Fitting a nanobody to a helical site on a viral A-type inclusion protein

A surface that mixes methionines and aromatic rings with acidic and basic side chains poses a chemical problem: a binder must cover the nonpolar parts without burying charges that have no partner. The largely helical site considered here, on a protein from Hymenobacteraceae annotated as a viral A-type inclusion protein, is such a surface. All structures and binding outcomes below are computed, and none has been measured.

The target sequence, possibly a single domain of the protein, is: MVGLCACLGCDRGNTVKVEKAPEKTRIDLLKDEVMAKHDSAMAKYGELYIERKRLSQQADSVPESNAALKEKYGESILALIKADDAMMQWMRSYQAPDSLSEDAALQYLQKEKQEIEVIQQQIKTSLAKAKALNLPKK

The starting nanobody is: QVQLQESGGGLVQAGGSLRLSCVASGRISSSDVMVWFRQAPGKERKFVAAIFEVNIKYAESVKGRFTISRDNAKNTVHLQMNSLKPEDTAVYYCHSVDRDLGEPYWGKGTQVTVSS

Co-folded model of the target and the binder:
Amino acid sequence: MVGLCACLGCDRGNTVKVEKAPEKTRIDLLKDEVMAKHDSAMAKYGELYIERKRLSQQADSVPESNAALKEKYGESILALIKADDAMMQWMRSYQAPDSLSEDAALQYLQKEKQEIEVIQQQIKTSLAKAKALNLPKK
Amino acid sequence: QVQLQESGGGLVQAGGSLRLSCVASGRISSSDVMVWFRQAPGKERKFVAAIFEVNIKYAESVKGRFTISRDNAKNTVHLQMNSLKPEDTAVYYCHSVDRDLGEPYWGKGTQVTVSS
Repeated sequence: MVGLCACLGCDRGNTVKVEKAPEKTRIDLLKDEVMAKHDSAMAKYGELYIERKRLSQQADSVPESNAALKEKYGESILALIKADDAMMQWMRSYQAPDSLSEDAALQYLQKEKQEIEVIQQQIKTSLAKAKALNLPKK
Repeated sequence: QVQLQESGGGLVQAGGSLRLSCVASGRISSSDVMVWFRQAPGKERKFVAAIFEVNIKYAESVKGRFTISRDNAKNTVHLQMNSLKPEDTAVYYCHSVDRDLGEPYWGKGTQVTVSS
């Protein structure tokens, strides 16, 4: 907050080294957190379609006698679809709360942080589940 | 198969401007998600801006300084970067997801270097 310069040999007496520039508000920090999770999700977004296509093709080869494996394929494909829909819906609706009061903006950003965290985890979990799923070896 | 090619990077002084272009070898539609990312040395790739349908999103660090736009006639997405800062120094990547086919594509990247 107080003007910071390097504290090495600093003669201001009241200045202590701040590890990070203190110019960011709590709102700014929350916006950054939300967008960091968005960045991570977007980097993996295209994999949802690649894995869905692979699983759909493999599912055709699962024998009818292996109902448990067929169910796992269906569940994994649905999870990938749901993760895609959730990400796109979030991107359509999220807007930075530039016109809200401080309290309303903090409340909004906390809610959106929780929502994007769930979506990020959905993408990660659905991709991990899909990548672990393969046809049995002979 | 769609390929993406970025151009427009270079060396610029702080406060300057650059215009990045990303040309697709195939047709881009408004339903495609077109994204700019950037990656500084030793850091994770970070979101910069996205355009899809009528929606545009910016990272907070570039809001008000960068403008993403689409030119469908030329199969091109642009990133106009104004008021550049040294922390904008990175390799900038164009990324697209064809929502109908689900095919994700990445460009090779273009270097942007902002000197103080």

Residues are numbered sequentially along each chain, not by an antibody scheme. All mutations are in the binder, and each design is made from and compared with the best design so far. The starting nanobody cannot be placed on the target with confidence.

For F52L and N55D in CDR2 with G102D in CDR3, the predicted result is a loss of binding. The design trades a ring for a smaller hydrophobic group and adds two negative charges, but its placement is too uncertain to explain the loss.

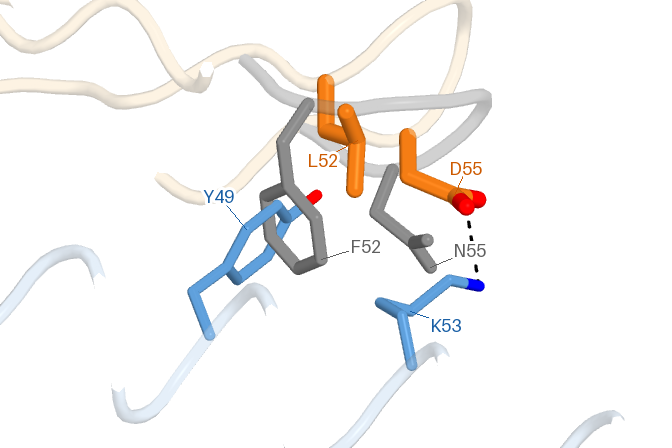
F52L and N55D near target Tyr49 and Lys53, with the old binder laid onto the new pose, old side chains in gray, new ones in orange and target residues in blue. Dashes in these pictures mark polar contacts in a single prediction; a bond that most other predictions lack is treated as absent in the text.

With V33I in CDR1, E53I in CDR2 and R99D in CDR3, the binder is expected to bind less readily. One charge is removed and another reversed, again without a reliable pose.

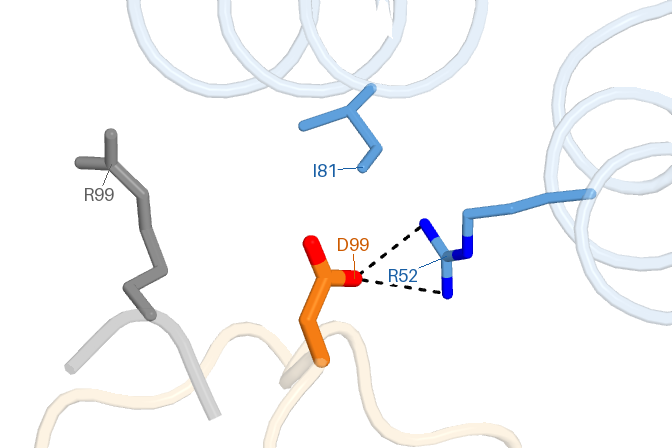
R99D near target Arg52 and Ile81, with the old binder laid onto the new pose.

In the model, F52G with the CDR3 mutation P104E appears to leave the binder worse at binding. Losing a phenyl ring and a rigid proline may loosen both loops, though there are no dependable contacts to check.

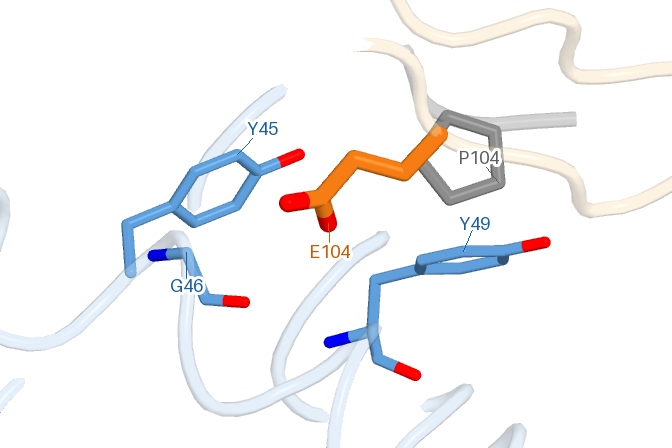
P104E near target Tyr45, Gly46 and Tyr49, with the old binder laid onto the new pose.

When E53D and Y58F are introduced into CDR2, predicted binding declines. These conservative changes shorten an acid and remove a hydroxyl, and the pose stays unresolved.

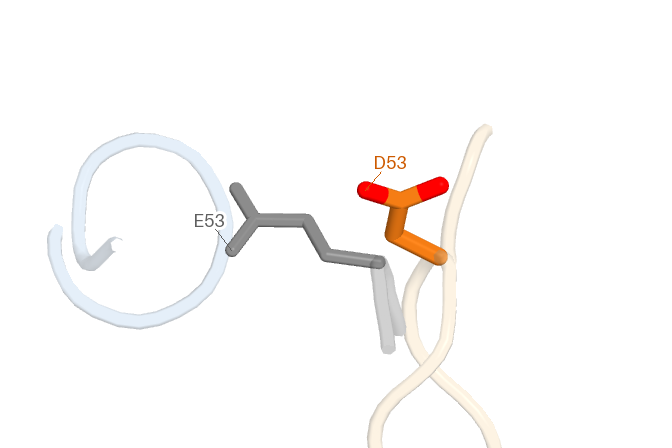
E53D, with the old binder laid onto the new pose and no target residue close enough to draw.

For F52L, E53D and K57Y, all in CDR2, computed binding is lower. Replacing a lysine with an aromatic ring alongside two smaller side chains yields no trustworthy interface.

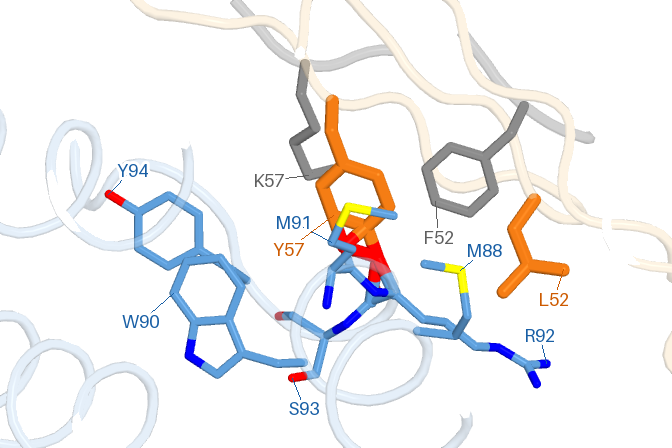
K57Y and F52L near target Met88, Trp90, Met91, Arg92, Ser93 and Tyr94.

The prediction for V35P in CDR1 and H95D in CDR3 is a loss. Proline removes a backbone hydrogen-bond donor and aspartate adds charge at the base of a loop, but with the pose uncertain neither can be blamed. The starting nanobody remains the best design so far.

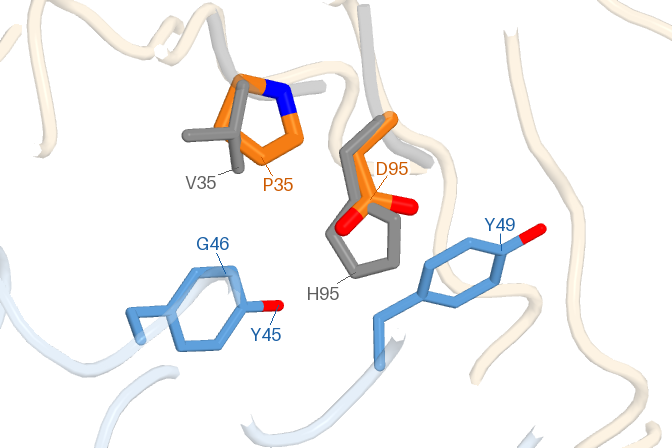
V35P and H95D near target Tyr45, Gly46 and Tyr49, with the old binder laid onto the new pose.

With V35I, N55Y and G102F, the binder is predicted to bind far more readily, and a confident pose emerges. Binder Ile35 rests on target Met42, binder Tyr55 on target Met91 and Arg92, and binder Phe102 on target Tyr49 and Arg52. Aromatic rings suit such partners because they can lie against methionine, other rings and the flat face of arginine. Added nonpolar surface in all three loops plausibly anchors the binder, although the individual shares are unknown. All three mutations are carried forward.

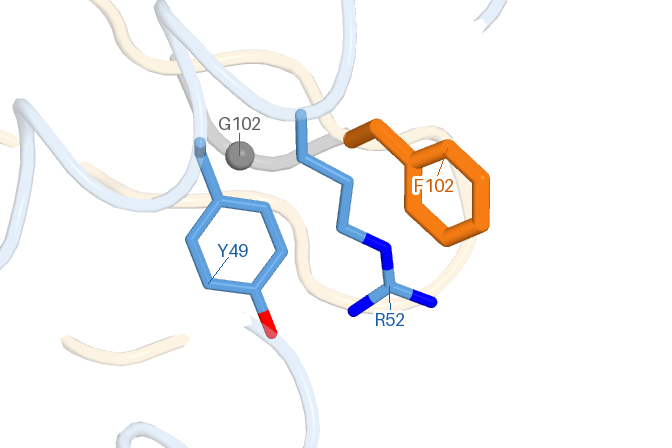
G102F beside target Tyr49 and Arg52.

In the model, K57Q appears to leave the binder much worse at binding. Binder Lys57 lies against target His38, Met91 and Tyr94 and hydrogen-bonds to the backbone of the latter two. The shorter glutamine keeps only the contacts with Met91, and binder Val33 loses target Met88. The missing link to Tyr94 may contribute, and the mutation is set aside.

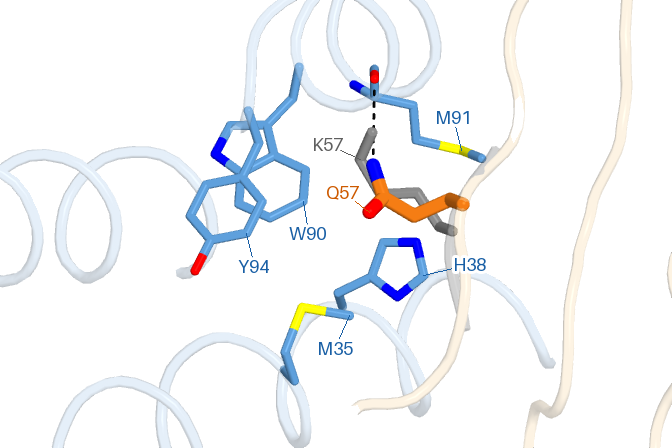
K57Q among target Met35, His38, Trp90, Met91 and Tyr94.

When Y55N, K57R and F102G are introduced, predicted binding declines steeply. Binder Asn55 keeps target Arg92 but loses Met91, and binder Gly102 only grazes target Tyr49 and Arg52. Binder Arg57 retains both backbone hydrogen bonds while losing its packing against target His38 and Tyr94. Elsewhere, binder Ile35 shifts from target Met42 to Tyr45, and binder Val33 and Val97 lose target Met88 and Tyr45, respectively. Removing the two rings is a likely cause, but the arginine's effect cannot be separated.

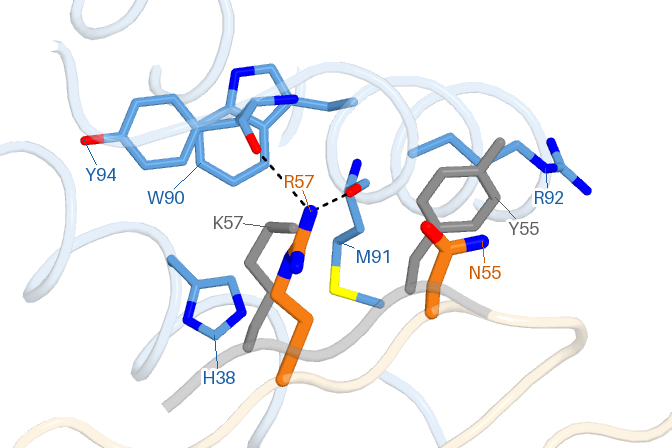
K57R and Y55N near target His38, Trp90, Met91, Arg92 and Tyr94.

For Y58D, computed binding is about steady. Tyrosine and aspartate alike only brush target Met35, so the ring seems to contribute little. The best design so far is unchanged.

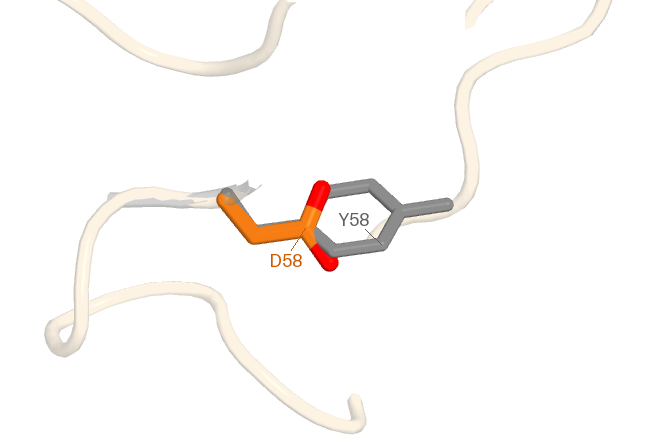
Y58D, with no target residue close enough to draw.

The prediction for K57Q with P104V is a gain. Binder Gln57 now makes both backbone hydrogen bonds, to target Met91 and Tyr94, though it packs only against Met91. Binder Pro104 meets target Ile50, whereas valine also covers Gly46, where the absence of a side chain leaves room on the helix. Binder Phe102 picks up target Lys53 as binder Glu103 loses its packing there, and binder Val33 loses target Met88. Since K57Q alone fares badly, P104V makes the difference in this pair, perhaps by seating CDR3 more closely. Both are carried forward.

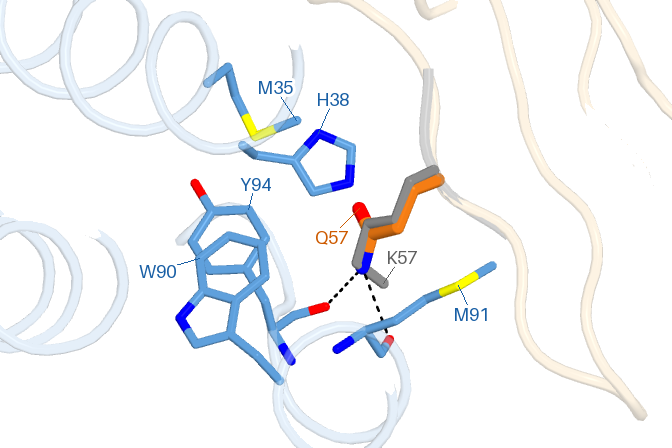
K57Q with target Met35, His38, Trp90, Met91 and Tyr94.

With V33A, F52I and R99P, the binder is expected to bind far less readily. Binder Arg99 hydrogen-bonds to target Tyr45 and Tyr49 and forms a salt bridge with Asp84, despite lying near the like-charged Arg92. Proline keeps only the packing against Tyr49. Binder Ala33 scarcely reaches target Tyr45, which valine covers, and binder Ile52 holds target Met88 and Met91 but not Arg92. Binder Ile35 also loses target Met42, and binder Gln57 its hydrogen bond to target Met91. Dismantling the arginine's polar network probably matters, but it is not tested alone.

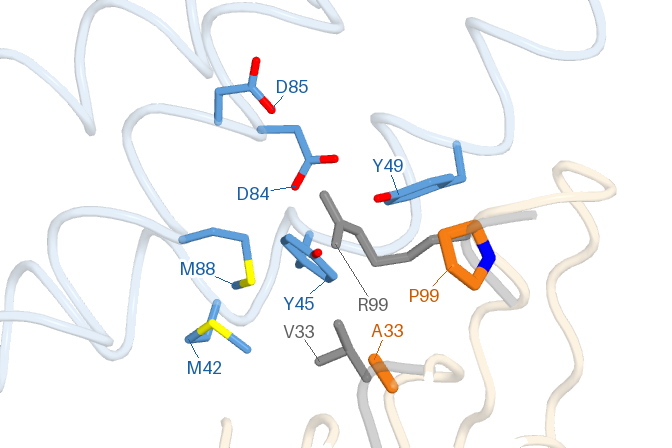
R99P and V33A near target Met42, Tyr45, Tyr49, Asp84, Asp85 and Met88.

In the model, I35V appears to leave the binder no better or worse at binding. One carbon shorter, valine makes only marginal contact with target Met42, which suggests that the earlier large gain owes more to the two rings. Isoleucine stays.

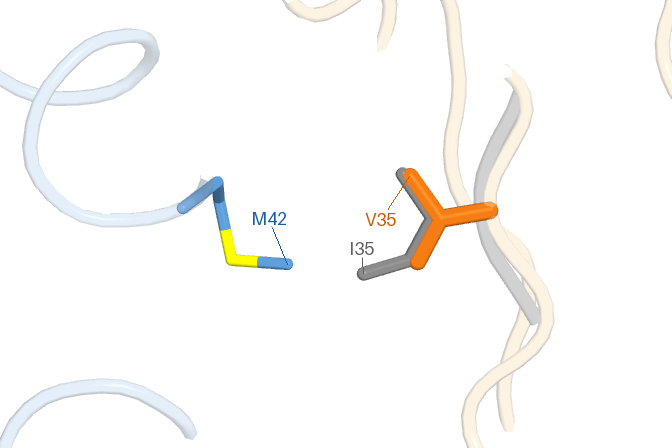
I35V beside target Met42.

When Y55R is introduced, predicted binding declines. Arginine, like tyrosine, lies against target Arg92 and adds a hydrogen bond to its backbone, but binder Gln57 loses its bond to target Met91. A neutral ring may suit this spot better than a second positive charge, and tyrosine is retained.

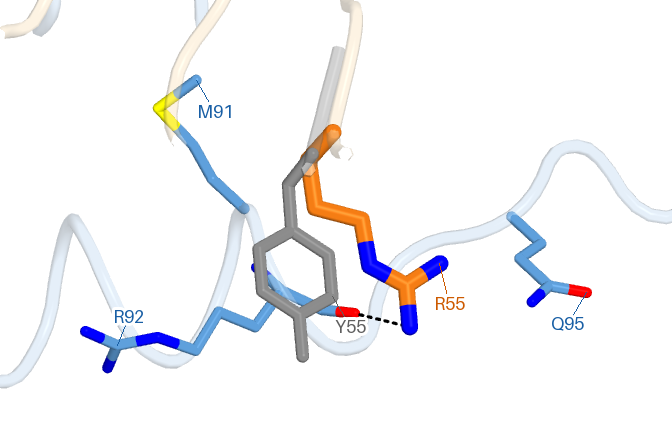
Y55R near target Met91, Arg92 and Gln95.

For I56Q and A59E in CDR2, computed binding is much lower. Binder Ile56 and Ala59 only skim target Met91 and Asp39, respectively. Their replacements make no lasting contact, and the binder adopts a different pose. Glutamate might be repelled by Asp39, or isoleucine might support the loop, but such faint contacts do not explain the loss.

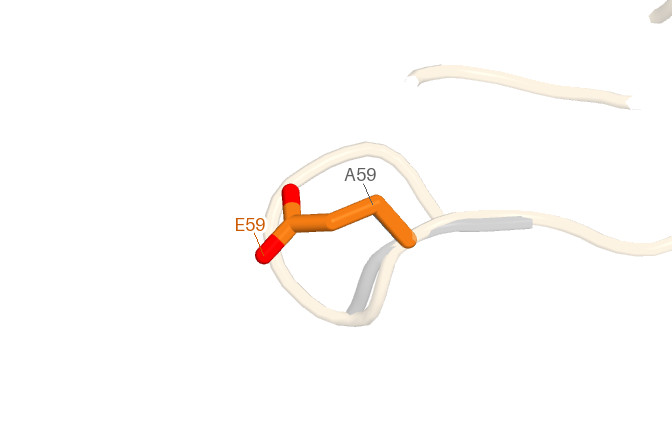
A59E, with the old binder laid onto the new pose and no target residue close enough to draw.

The prediction for F52Q with V104I is a loss. Binder Phe52 covers target Met88, Met91 and Arg92, whereas glutamine offers only a hydrogen bond to Arg92. Binder Glu53 loses its salt bridge to that arginine, while binder Val33 regains target Met88. Binder Ile104 meets target Gly46 and Ile50 as valine does, so uncovering the methionines is the likelier cause.

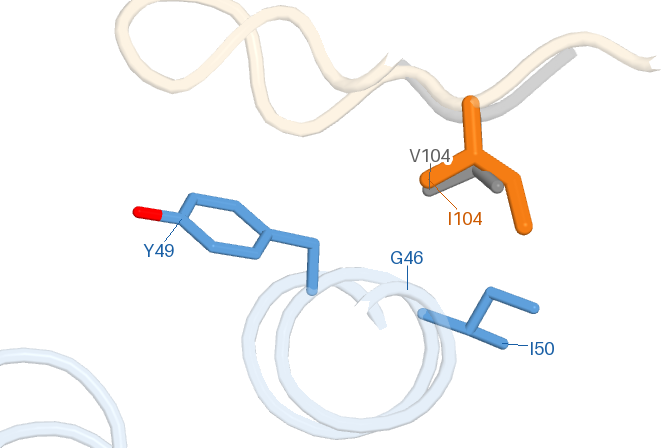
V104I against target Gly46, Tyr49 and Ile50.

With Y58D, now in the presence of Gln57 and Val104, the binder is predicted to bind more readily. Position 58 still only brushes target Met35, but binder Val33 recovers its contact with target Met88. The mutation is neutral in the earlier background, so its benefit may be indirect and dependent on context. It is carried forward.

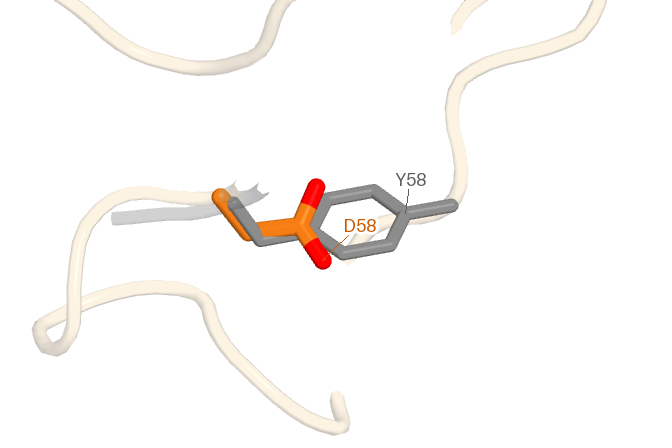
Y58D, with no target residue near enough to be shown.

In the model, F52L appears to leave binding about the same. Leucine preserves the contacts with target Met88 and Met91, although the packing against Arg92, binder Glu53's salt bridge to it and binder Val33's contact with Met88 all disappear. Covering the methionines therefore seems to be the main job of this position. Phenylalanine stays.

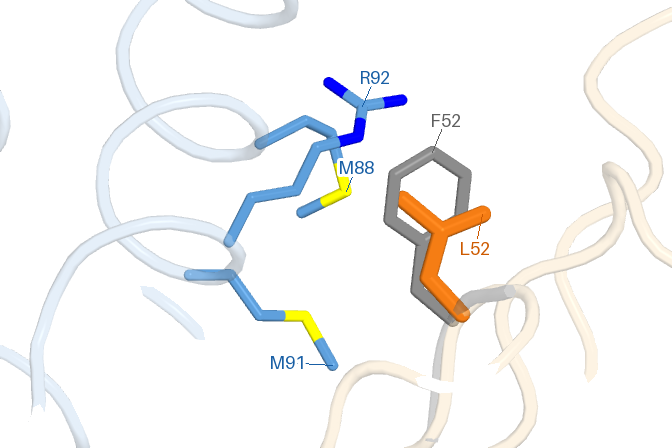
F52L near target Met88, Met91 and Arg92.

The best design overall carries V35I, N55Y, K57Q, Y58D, G102F and P104V. It has a confidently modelled interface and is predicted to bind far better than the start.

Its sequence is: QVQLQESGGGLVQAGGSLRLSCVASGRISSSDVMIWFRQAPGKERKFVAAIFEVYIQDAESVKGRFTISRDNAKNTVHLQMNSLKPEDTAVYYCHSVDRDLFEVYWGKGTQVTVSS

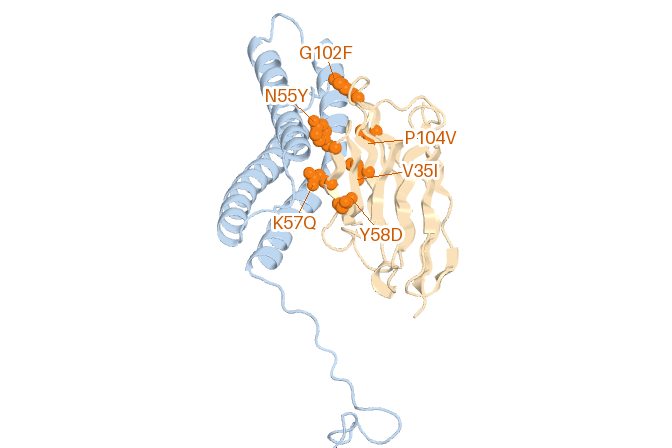
The final complex, with the target in pale blue, the binder in pale orange and side chains that differ from the start as orange spheres.

The predictions favor a binder that covers two regions of this target with nonpolar side chains. Over target Met88, Met91 and Arg92, they favor phenylalanine or leucine at binder position 52 and tyrosine at 55, with a hydrogen-bond donor at 57 reaching the backbone of target Met91 and Tyr94. Glutamine serves there alongside Val104, but not with Pro104. Along the target stretch from Met42 to Lys53, they favor an aromatic ring at binder position 102, valine at 104 and small branched side chains at 33 and 35. Binder Val97 adds contact with target Tyr45 and Tyr49, while framework Phe37 covers target Ala43 and framework Phe47 covers His38, Asp39 and Met42, though these three positions are never varied.

Salt bridges complete the modelled interface, joining binder Arg99, Glu53 and Glu103 to target Asp84, Arg92 and Lys53, respectively, although the Glu53 bridge appears dispensable. Aspartate at binder position 58 is neutral or helpful, depending on background. The predictions argue against arginine at 55 and, less certainly because the mutations come in groups, against removing the rings at 55 and 102, placing a polar residue at 52, replacing Arg99, or combining glutamine at 56 with glutamate at 59.